The target was a DUF5680 domain-containing protein from Betaproteobacteria.

Target sequence: MQLLSYLGKPLKSDEVIELLERFDMQVVYEFDRLHEDSPDAYYASAYDGGFQCGFNEHQVLNVIWTYVSPAEGHAAVDLATLGTPAFDRFALARDYAQHKGIRTTQSQSGDGWIRFEYDTAWVHYEFTEGRLTRVTLSRPNP

Starting binder: VIRVEDFDDVLDPEVLDALLALLDDDDEVLSLDVEVSDDGESYDVEVLLRTPRRRIRFHFRRRRR

Computed backbone of the complex, before any changes:
């Protein structure tokens, strides 16, 4: 299983339905019919899997939050399931991106986060007290 | 096959609209199970669709602003 590969898939696709069943996920459907400029949104948490999916108003999976450090009721994610390299330290992520020529942005002060900006996906690595705590997988410009 | 619009006298109109927006024209609903929270503000909805046959559990929630 590679979580990165789910980006861009429809909520009702066979692949996403299989994911929802595998991790016993419920889809939270948020709407507001009183405010016409409020787009629908969908969220599904895999608490034991350590990740949460977000879908846009067109039911397209556009973001996956993964918790390397347990949070928000989620267990720690299995890093082998991300579909992208994981890095224990900021400097390792930075050096890897420089070596591979990957376009990045990063936090302005200190070693808080670095984001790899591929043409079809962004991968955001967040570090807390020098250790990897979250990896967010998203379509560009979420 | 269940027609969601037939629930217009049972479901809150905003919830019915959300259900209709959720389902595509091609979705055939085989069963629909709705459970309303004690405060009436959220809904647990289980939908069984025919093709492909799949069961999806939803939690409908109005966005607070």
């Amino acid at each position: 299983m590679q979580l990165l590969s789910y980006l861009g898939k429809p909520l009702k696709s066979d692949e996403v339905i299989e994911l929802l069943e595998r991790f016993d996920m419920q889809v939270v459907y948020e709407f507001d019919r009183l405010h016409e400029d409020s787009p629908d949104a969908y969220y599904a948490s895999a608490y034991d899997g350590g990740f949460q999916c977000g879908f846009n108003e067109h039911q397209v999976l556009n973001v996956i939050w993964t918790y390397v450090s347990p949070a928000e009721g989620h267990a720690a994610v299995d890093l082998a399931t991300l579909g992208t390299p994981a890095f224990d330290r900021f400097a390792l992520a930075r050096d890897y991106a420089q070596h591979k020529g990957i376009r990045t942005t990063q936090s302005q002060s200190g070693d808080g986060w670095i984001r790899f900006e591929y043409d079809t996906a962004w991968v955001h690595y967040e570090f807390t007290e020098g250790r990897l705590t979250r990896v967010t997988l998203s379509r560009p410009n979420p | 096959v269940i027609r969601v619009e037939d629930f217009d006298d049972v479901l809150d109109p905003e919830v019915l609209d959300a259900l209709l927006a959720l389902l595509d024209d091609d979705d055939e609903v085989l069963s629909l199970d709705v459970e309303v929270s004690d405060d009436g503000e959220s809904y647990d909805v289980e939908v069984l669709l025919r093709t492909p046959r799949r069961r999806i559990r939803f939690h409908f929630r109005r966005r607070r602003r």

All structures and effects on binding described here were computed, not measured.

## Trial 1: Positions 17, 56 and 61

The replacements were D17Q, I56Y and R61I. Binder Asp17 had formed a salt bridge with target Arg33, and Ile56 had rested against target Ile17. Arg61 had paired its backbone with target Tyr29 and Phe31, and its charge with Glu30.

The variant was predicted to bind far worse and was dropped. No reliable complex emerged, so neither the lost charges nor the bulkier tyrosine could be singled out.

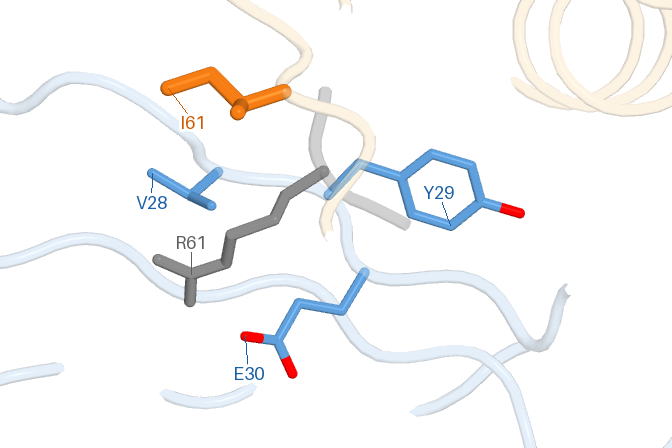
R61I beside target Val28, Tyr29 and Glu30, with the old side chain gray, the new one orange and target residues blue. In every panel, a dashed line is a polar contact in that particular model; the description keeps to bonds found in a majority of the models.

## Trial 2: Positions 14, 21 and 28

E14D, A21V and E28S came next. Binder Glu14 had contacted target Phe31 and Arg33 while lying near the like-charged Asp32. Ala21 had only grazed the target, and Glu28 had made no lasting contact.

This combination was expected to enhance affinity and became the best design so far. Binder Asp14 kept the Phe31 contact, Val21 settled against target His58 and Gln59, and Ser28 brushed target Lys12. Binder Asp12 took over the salt bridge to Arg33. Less repulsion from Asp32 and fuller packing by valine may both have helped.

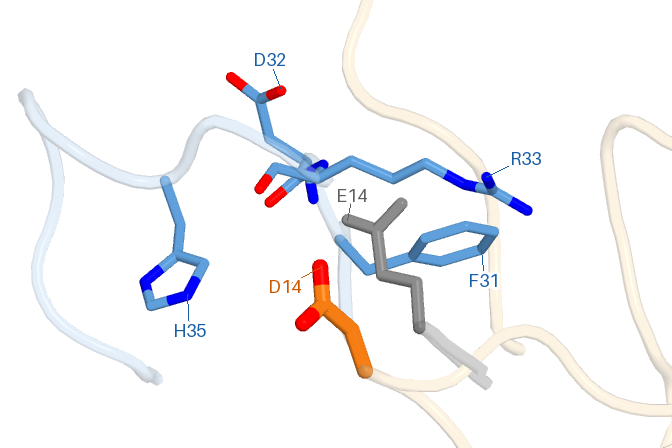
E14D near target Phe31, Asp32, Arg33 and His35, with the old binder overlaid on the new pose.

## Trial 3: Positions 25, 57 and 60

This trial combined D25N, R57K and F60I. Binder Asp25 had no stable partner, and Phe60 had lain against target Tyr29 and Phe31. Arg57 had formed a salt bridge with target Asp24, hydrogen-bonded to the backbone of Asp24 and Met25, and contacted Gln26 and Val27.

Binding was predicted to be worse, and the variant was set aside. Ile60 retained both aromatic neighbors. Lys57 kept the salt bridge but lost the bonds to Asp24 and Met25 backbone atoms, suggesting that arginine's branched, hydrogen-bonding tip mattered beyond its charge.

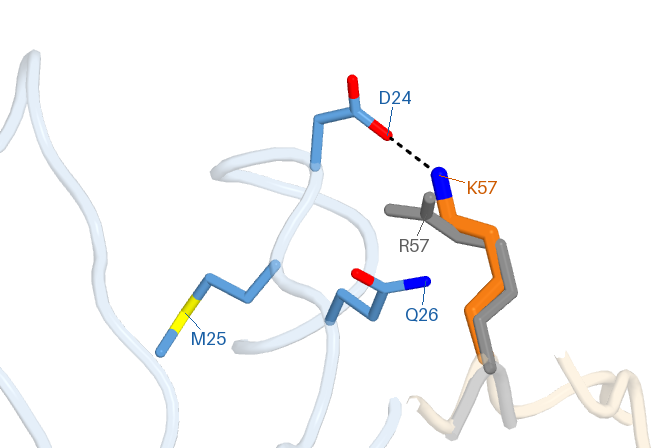
R57K beside target Asp24, Met25 and Gln26.

## Trial 4: Positions 21, 33, 52 and 60

V21A, D33E, P52G and F60L were made together. Binder Val21 had touched target His58 and Gln59, Pro52 target Asp14 and Ile17, and Phe60 target Tyr29 and Phe31. Binder Asp33 had no steady contact.

Predicted affinity was essentially unchanged, so none was kept. Ala21 touched the target only lightly, Gly52 lost contact, and Leu60 held only Tyr29. New packing by binder Ala18 and Leu22 may have compensated.

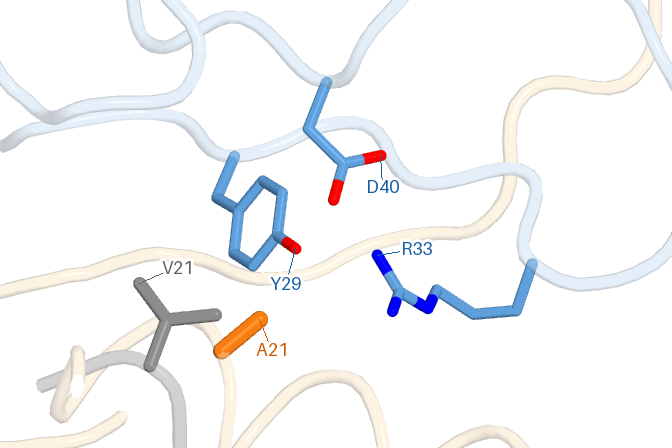
V21A near target Tyr29, Arg33 and Asp40, with the old binder overlaid on the new pose.

## Trial 5: Positions 14, 18, 61 and 65

The replacements were D14L, A18M, R61Y and R65A. Binder Asp14 had contacted target Phe31 and Arg33, Ala18 target Tyr42 and Gln59, and Arg61 the target strand from Tyr29 to Phe31. Arg65 had been free.

A large reduction in affinity was expected, and the variant was discarded. Leu14, Met18 and Tyr61 all packed against the target, but the hydrogen bonds from positions 14 and 18 and the salt bridge from 61 vanished. Added nonpolar bulk apparently could not replace these polar contacts.

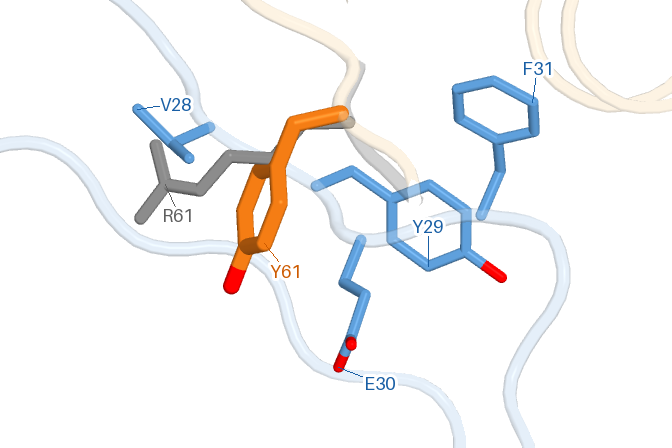
R61Y beside target Val28, Tyr29, Glu30 and Phe31.

## Trial 6: Positions 22, 56 and 59

L22D, I56W and H59F followed. Binder Leu22 had engaged target Lys12, and Ile56 target Ile17. His59 had lain over target Gln26 and Val28, its backbone paired with Val27 and Tyr29.

The design was predicted to bind much worse and went no further. Without a trustworthy pose, the cause remained uncertain; tryptophan may have crowded the interface, or aspartate disturbed the binder's helix.

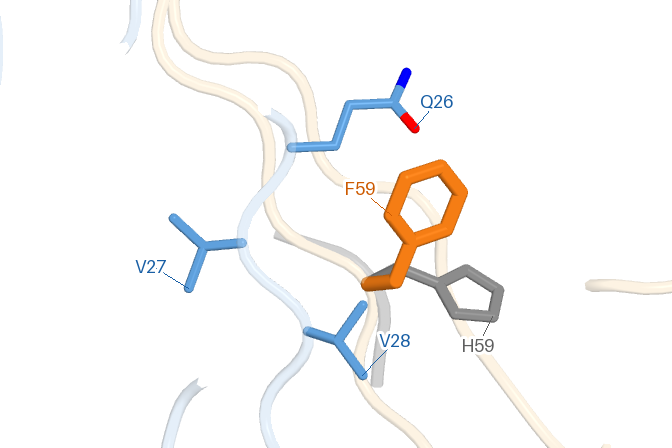
H59F beside target Gln26, Val27 and Val28.

## Trial 7: Positions 52, 60 and 61

P52G and F60L returned with R61V. Binder Pro52 had touched target Asp14 and Ile17, and Phe60 target Tyr29 and Phe31. Arg61 had formed a salt bridge with target Glu30.

Affinity was expected to stay about the same, and the best design so far stood. Gly52 lost contact, while Leu60 reached both rings. Val61 gave up the salt bridge but preserved the backbone pairing, suggesting that this charge was dispensable.

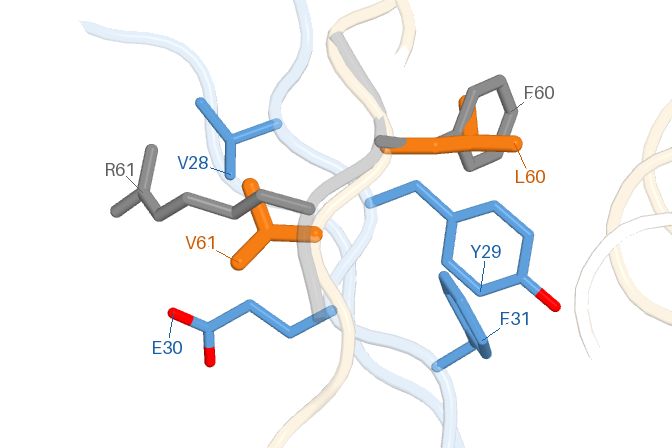
R61V and F60L beside target Val28, Tyr29, Glu30 and Phe31.

## Trial 8: Positions 57, 59 and 61

R57N, H59K and R61V altered one face of the binder's pairing strand. The old side chains had contacted target Asp24 and Gln26, Gln26 and Val28, and Glu30, respectively.

This variant was predicted to bind worse and was not retained. Backbone pairing survived and Val61 reached Val28, but Asn57 lost its side-chain contacts and Lys59 left Val28. Since R61V had been tolerated before, positions 57 and 59 were the likelier causes.

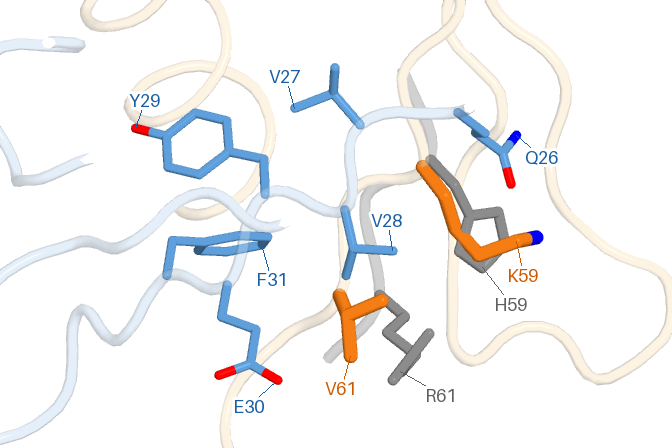
H59K and R61V along target Gln26 through Phe31.

## Trial 9: Positions 44, 56 and 57

This trial introduced D44E, I56T and R57F. Binder Asp44 had hydrogen-bonded to target Gln26, Ile56 had touched target Ile17, and Arg57 had engaged target Asp24 through Val27.

The set was expected to reduce affinity sharply and was abandoned. No dependable pose was found. Plausibly, threonine was too polar for Ile17, and phenylalanine offered Asp24 no charge partner.

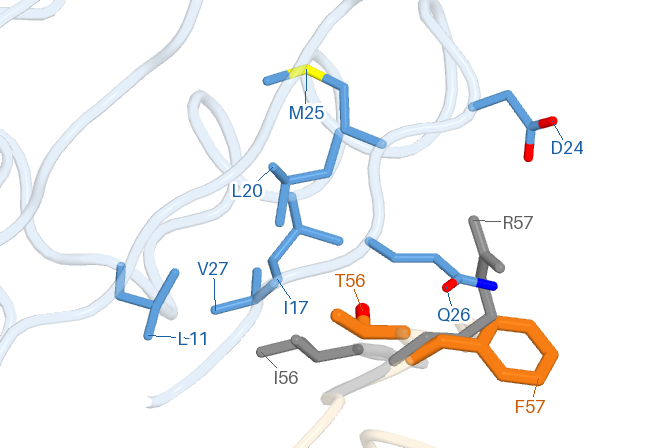
R57F and I56T near target Leu11, Ile17, Leu20 and Asp24 through Val27.

## Trial 10: Positions 23, 46, 55 and 61

L23V, E46Y and R55S accompanied R61V. Binder Leu23 and Glu46 had lacked steady contacts, Arg55 had skimmed target Ile17 and Glu21, and Arg61 had formed its salt bridge with target Glu30.

The variant was predicted to bind better and became the best design so far. Val61 packed against target Val28 and Glu30, Tyr46 grazed target Gln26, and Val23 and Ser55 added little direct contact. Binder Asp17 regained target Arg33. Valine suits a strand and may have helped, but no replacement was isolated.

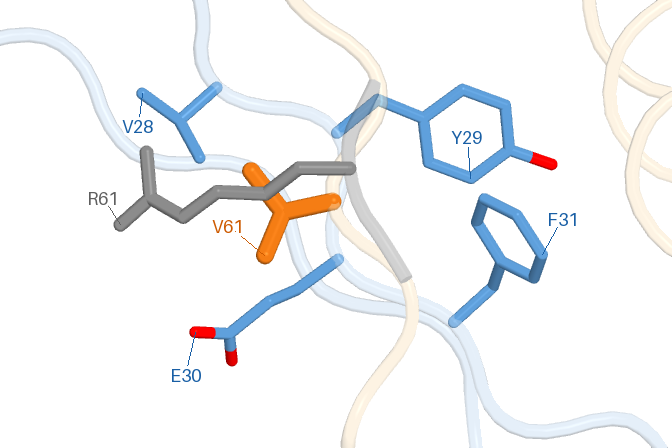
R61V beside target Val28, Tyr29, Glu30 and Phe31.

## Trial 11: Positions 15, 51 and 60

V15H, T51Y and F60L were tried next. Binder Val15 had just reached target Phe31, Thr51 had rested on target Lys12, and Phe60 had contacted target Tyr29 and Phe31.

Predicted binding was far worse, so the variant was dropped. His15 packed against Phe31 and Leu60 kept Tyr29, but Tyr51 lost Lys12. Salt bridges from binder Asp24 to Lys12 and binder Asp17 to target Arg33 also disappeared. The large tyrosine may have rearranged the loops around Lys12.

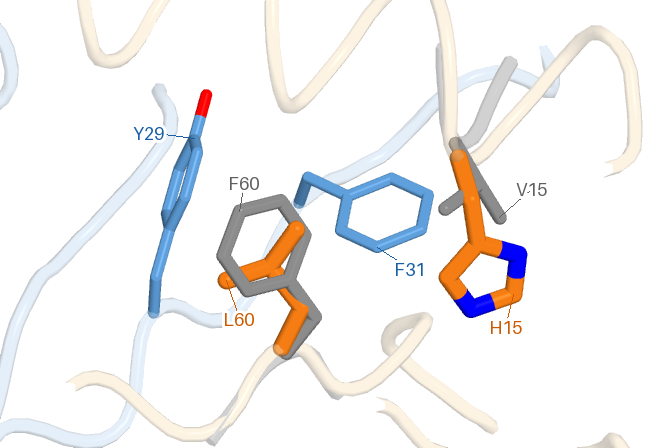
F60L and V15H beside target Tyr29 and Phe31.

## Trial 12: Positions 9, 10 and 57

The replacements were D9P, V10I and R57N. Binder Asp9 and Val10 had made no lasting contacts, whereas Arg57 had held target Asp24, Gln26 and Val27.

Affinity was expected to fall steeply, and nothing was carried forward. Asn57 merely brushed target Glu21, losing even its backbone pairing, while Pro9 and Ile10 remained unengaged. The loss of arginine was the likeliest cause, although proline could also have altered the fold.

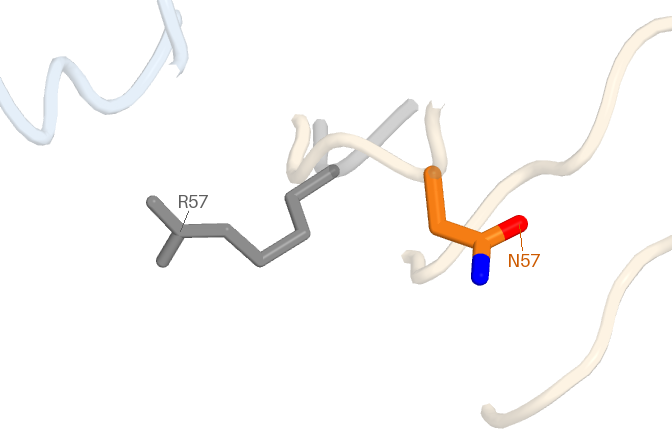
R57N, with the old binder overlaid on the new pose and no target residue near enough to draw.

## Trial 13: Positions 3, 15 and 60

R3N was combined with V15H and F60L. Binder Arg3 had no steady partner, Val15 had grazed target Phe31, and Phe60 had touched target Tyr29 and Phe31.

This design was predicted to bind better, making it the best design so far. Asn3 stayed unengaged, His15 packed against Phe31, Leu60 kept Tyr29, and binder His59 gained target Val28. Histidine's ring may have covered Phe31 in place of Phe60. The contrast with trial 11 implicated T51Y there, though R3N also differed.

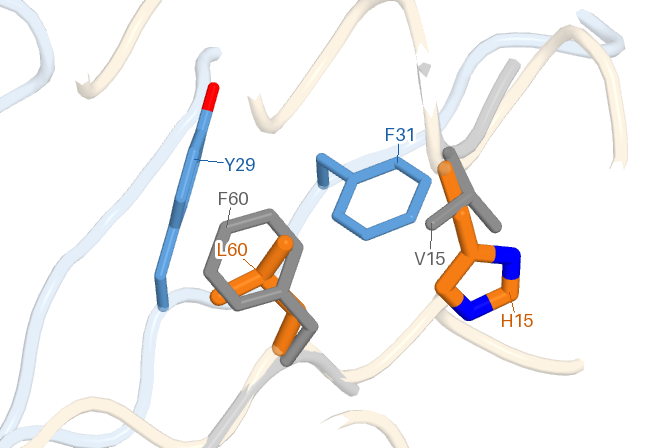
F60L and V15H beside target Tyr29 and Phe31.

## Trial 14: Positions 8, 27 and 51

D8A, D27E and T51Y followed. Binder Asp8 had been free, Asp27 had formed a salt bridge with target Lys12, and Thr51 had packed against that lysine.

Much weaker binding was predicted, and the variant was discarded. None of the new residues held the target, and binder Asp24 also lost Lys12. Binder Asp26 and Leu49 engaged the lysine instead, apparently without compensating. This again suggested that tyrosine fitted poorly at position 51.

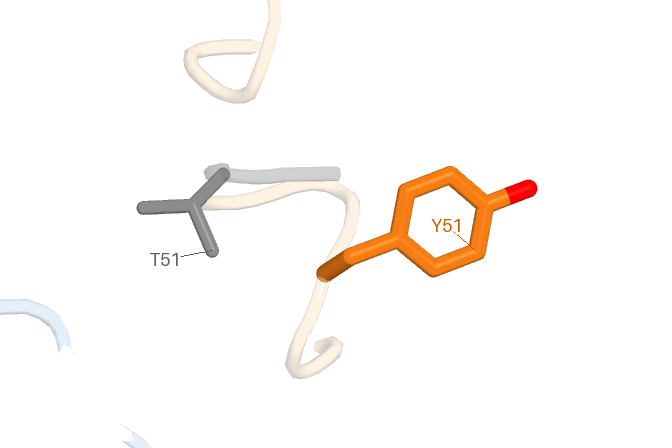
T51Y, with the old binder overlaid on the new pose and no target residue near enough to draw.

## Trial 15: Positions 24, 56 and 59

This trial made D24S, I56V and H59R. Binder Asp24 had formed a salt bridge with target Lys12, Ile56 had touched target Lys12 and Ile17, and His59 had covered target Gln26 and Val28.

The replacements were expected to reduce affinity greatly and were not kept. Ser24 and Val56 lost Lys12, as did binder Asp27 and Thr51, while Arg59 lost Val28. Disruption around the lysine probably contributed, even though binder Asp26 and Leu49 again took it up.

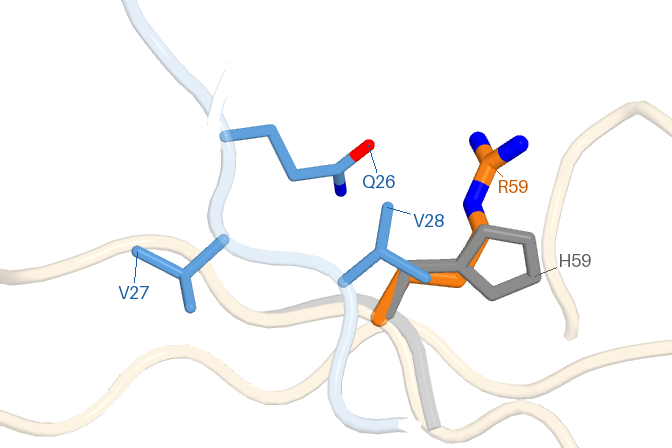
H59R beside target Gln26, Val27 and Val28.

## Trial 16: Positions 15, 57 and 63

H15F, R57K and R63K were tested together. Binder His15 had contacted target Phe31, and Arg57 target Asp24, Gln26 and Val27. Arg63 had formed a salt bridge with target Glu30, touched Phe31 and Asp32, and hydrogen-bonded to the backbone of Pro39.

The variant was predicted to bind worse and was set aside. Phe15 kept Phe31, but Lys57 lost the hydrogen bond to Asp24's backbone, and Lys63 retained only backbone pairing with Phe31. Lysine seemed unable to reproduce arginine's wider bonding.

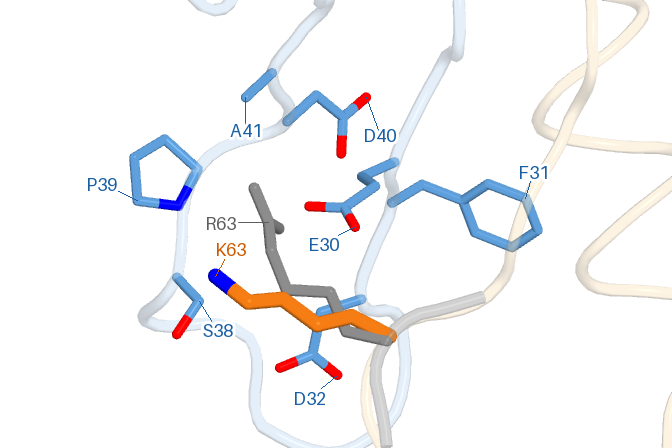
R63K near target Glu30 through Asp32 and Ser38 through Ala41.

## What the predictions favor

The best design overall came from trial 13 and was predicted to bind far better than the start. It carried R3N, E14D, V15H, A21V, L23V, E28S, E46Y, R55S, F60L and R61V.

Final binder: VINVEDFDDVLDPDHLDALLVLVDDDDSVLSLDVEVSDDGESYDVYVLLRTPRRSIRFHLVRRRR

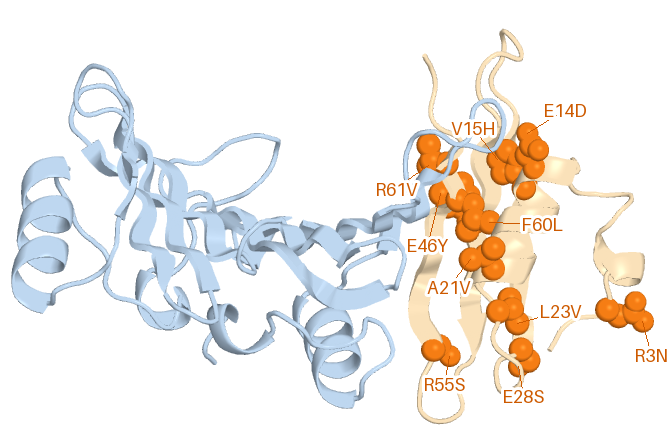
The final complex, with the target pale blue, the binder pale orange and side chains that differ from the start as orange spheres.

The predictions favor a binder strand, residues 57 to 63, paired with target Val27 through Phe31. They favor arginine at both ends, facing target Asp24 and Glu30, with His59 and a compact Val61 over target Val28. Target Tyr29 and Phe31 suit nonpolar or ring-shaped partners, here binder His15, Ala18, Leu22 and Leu60, while target Arg33 suits the acidic Asp17. Target Lys12 is best surrounded by binder Asp24, Asp27, Thr51 and Ile56, the last also covering target Ile17.

The predictions argue against replacing Ile56, Arg57 or His59, placing tyrosine at 51, or removing the aspartates around Lys12. Lysine was a poor stand-in for arginine, and extra bulk was no assurance of better predicted binding. Because replacements always came in groups, each preference remains an inference.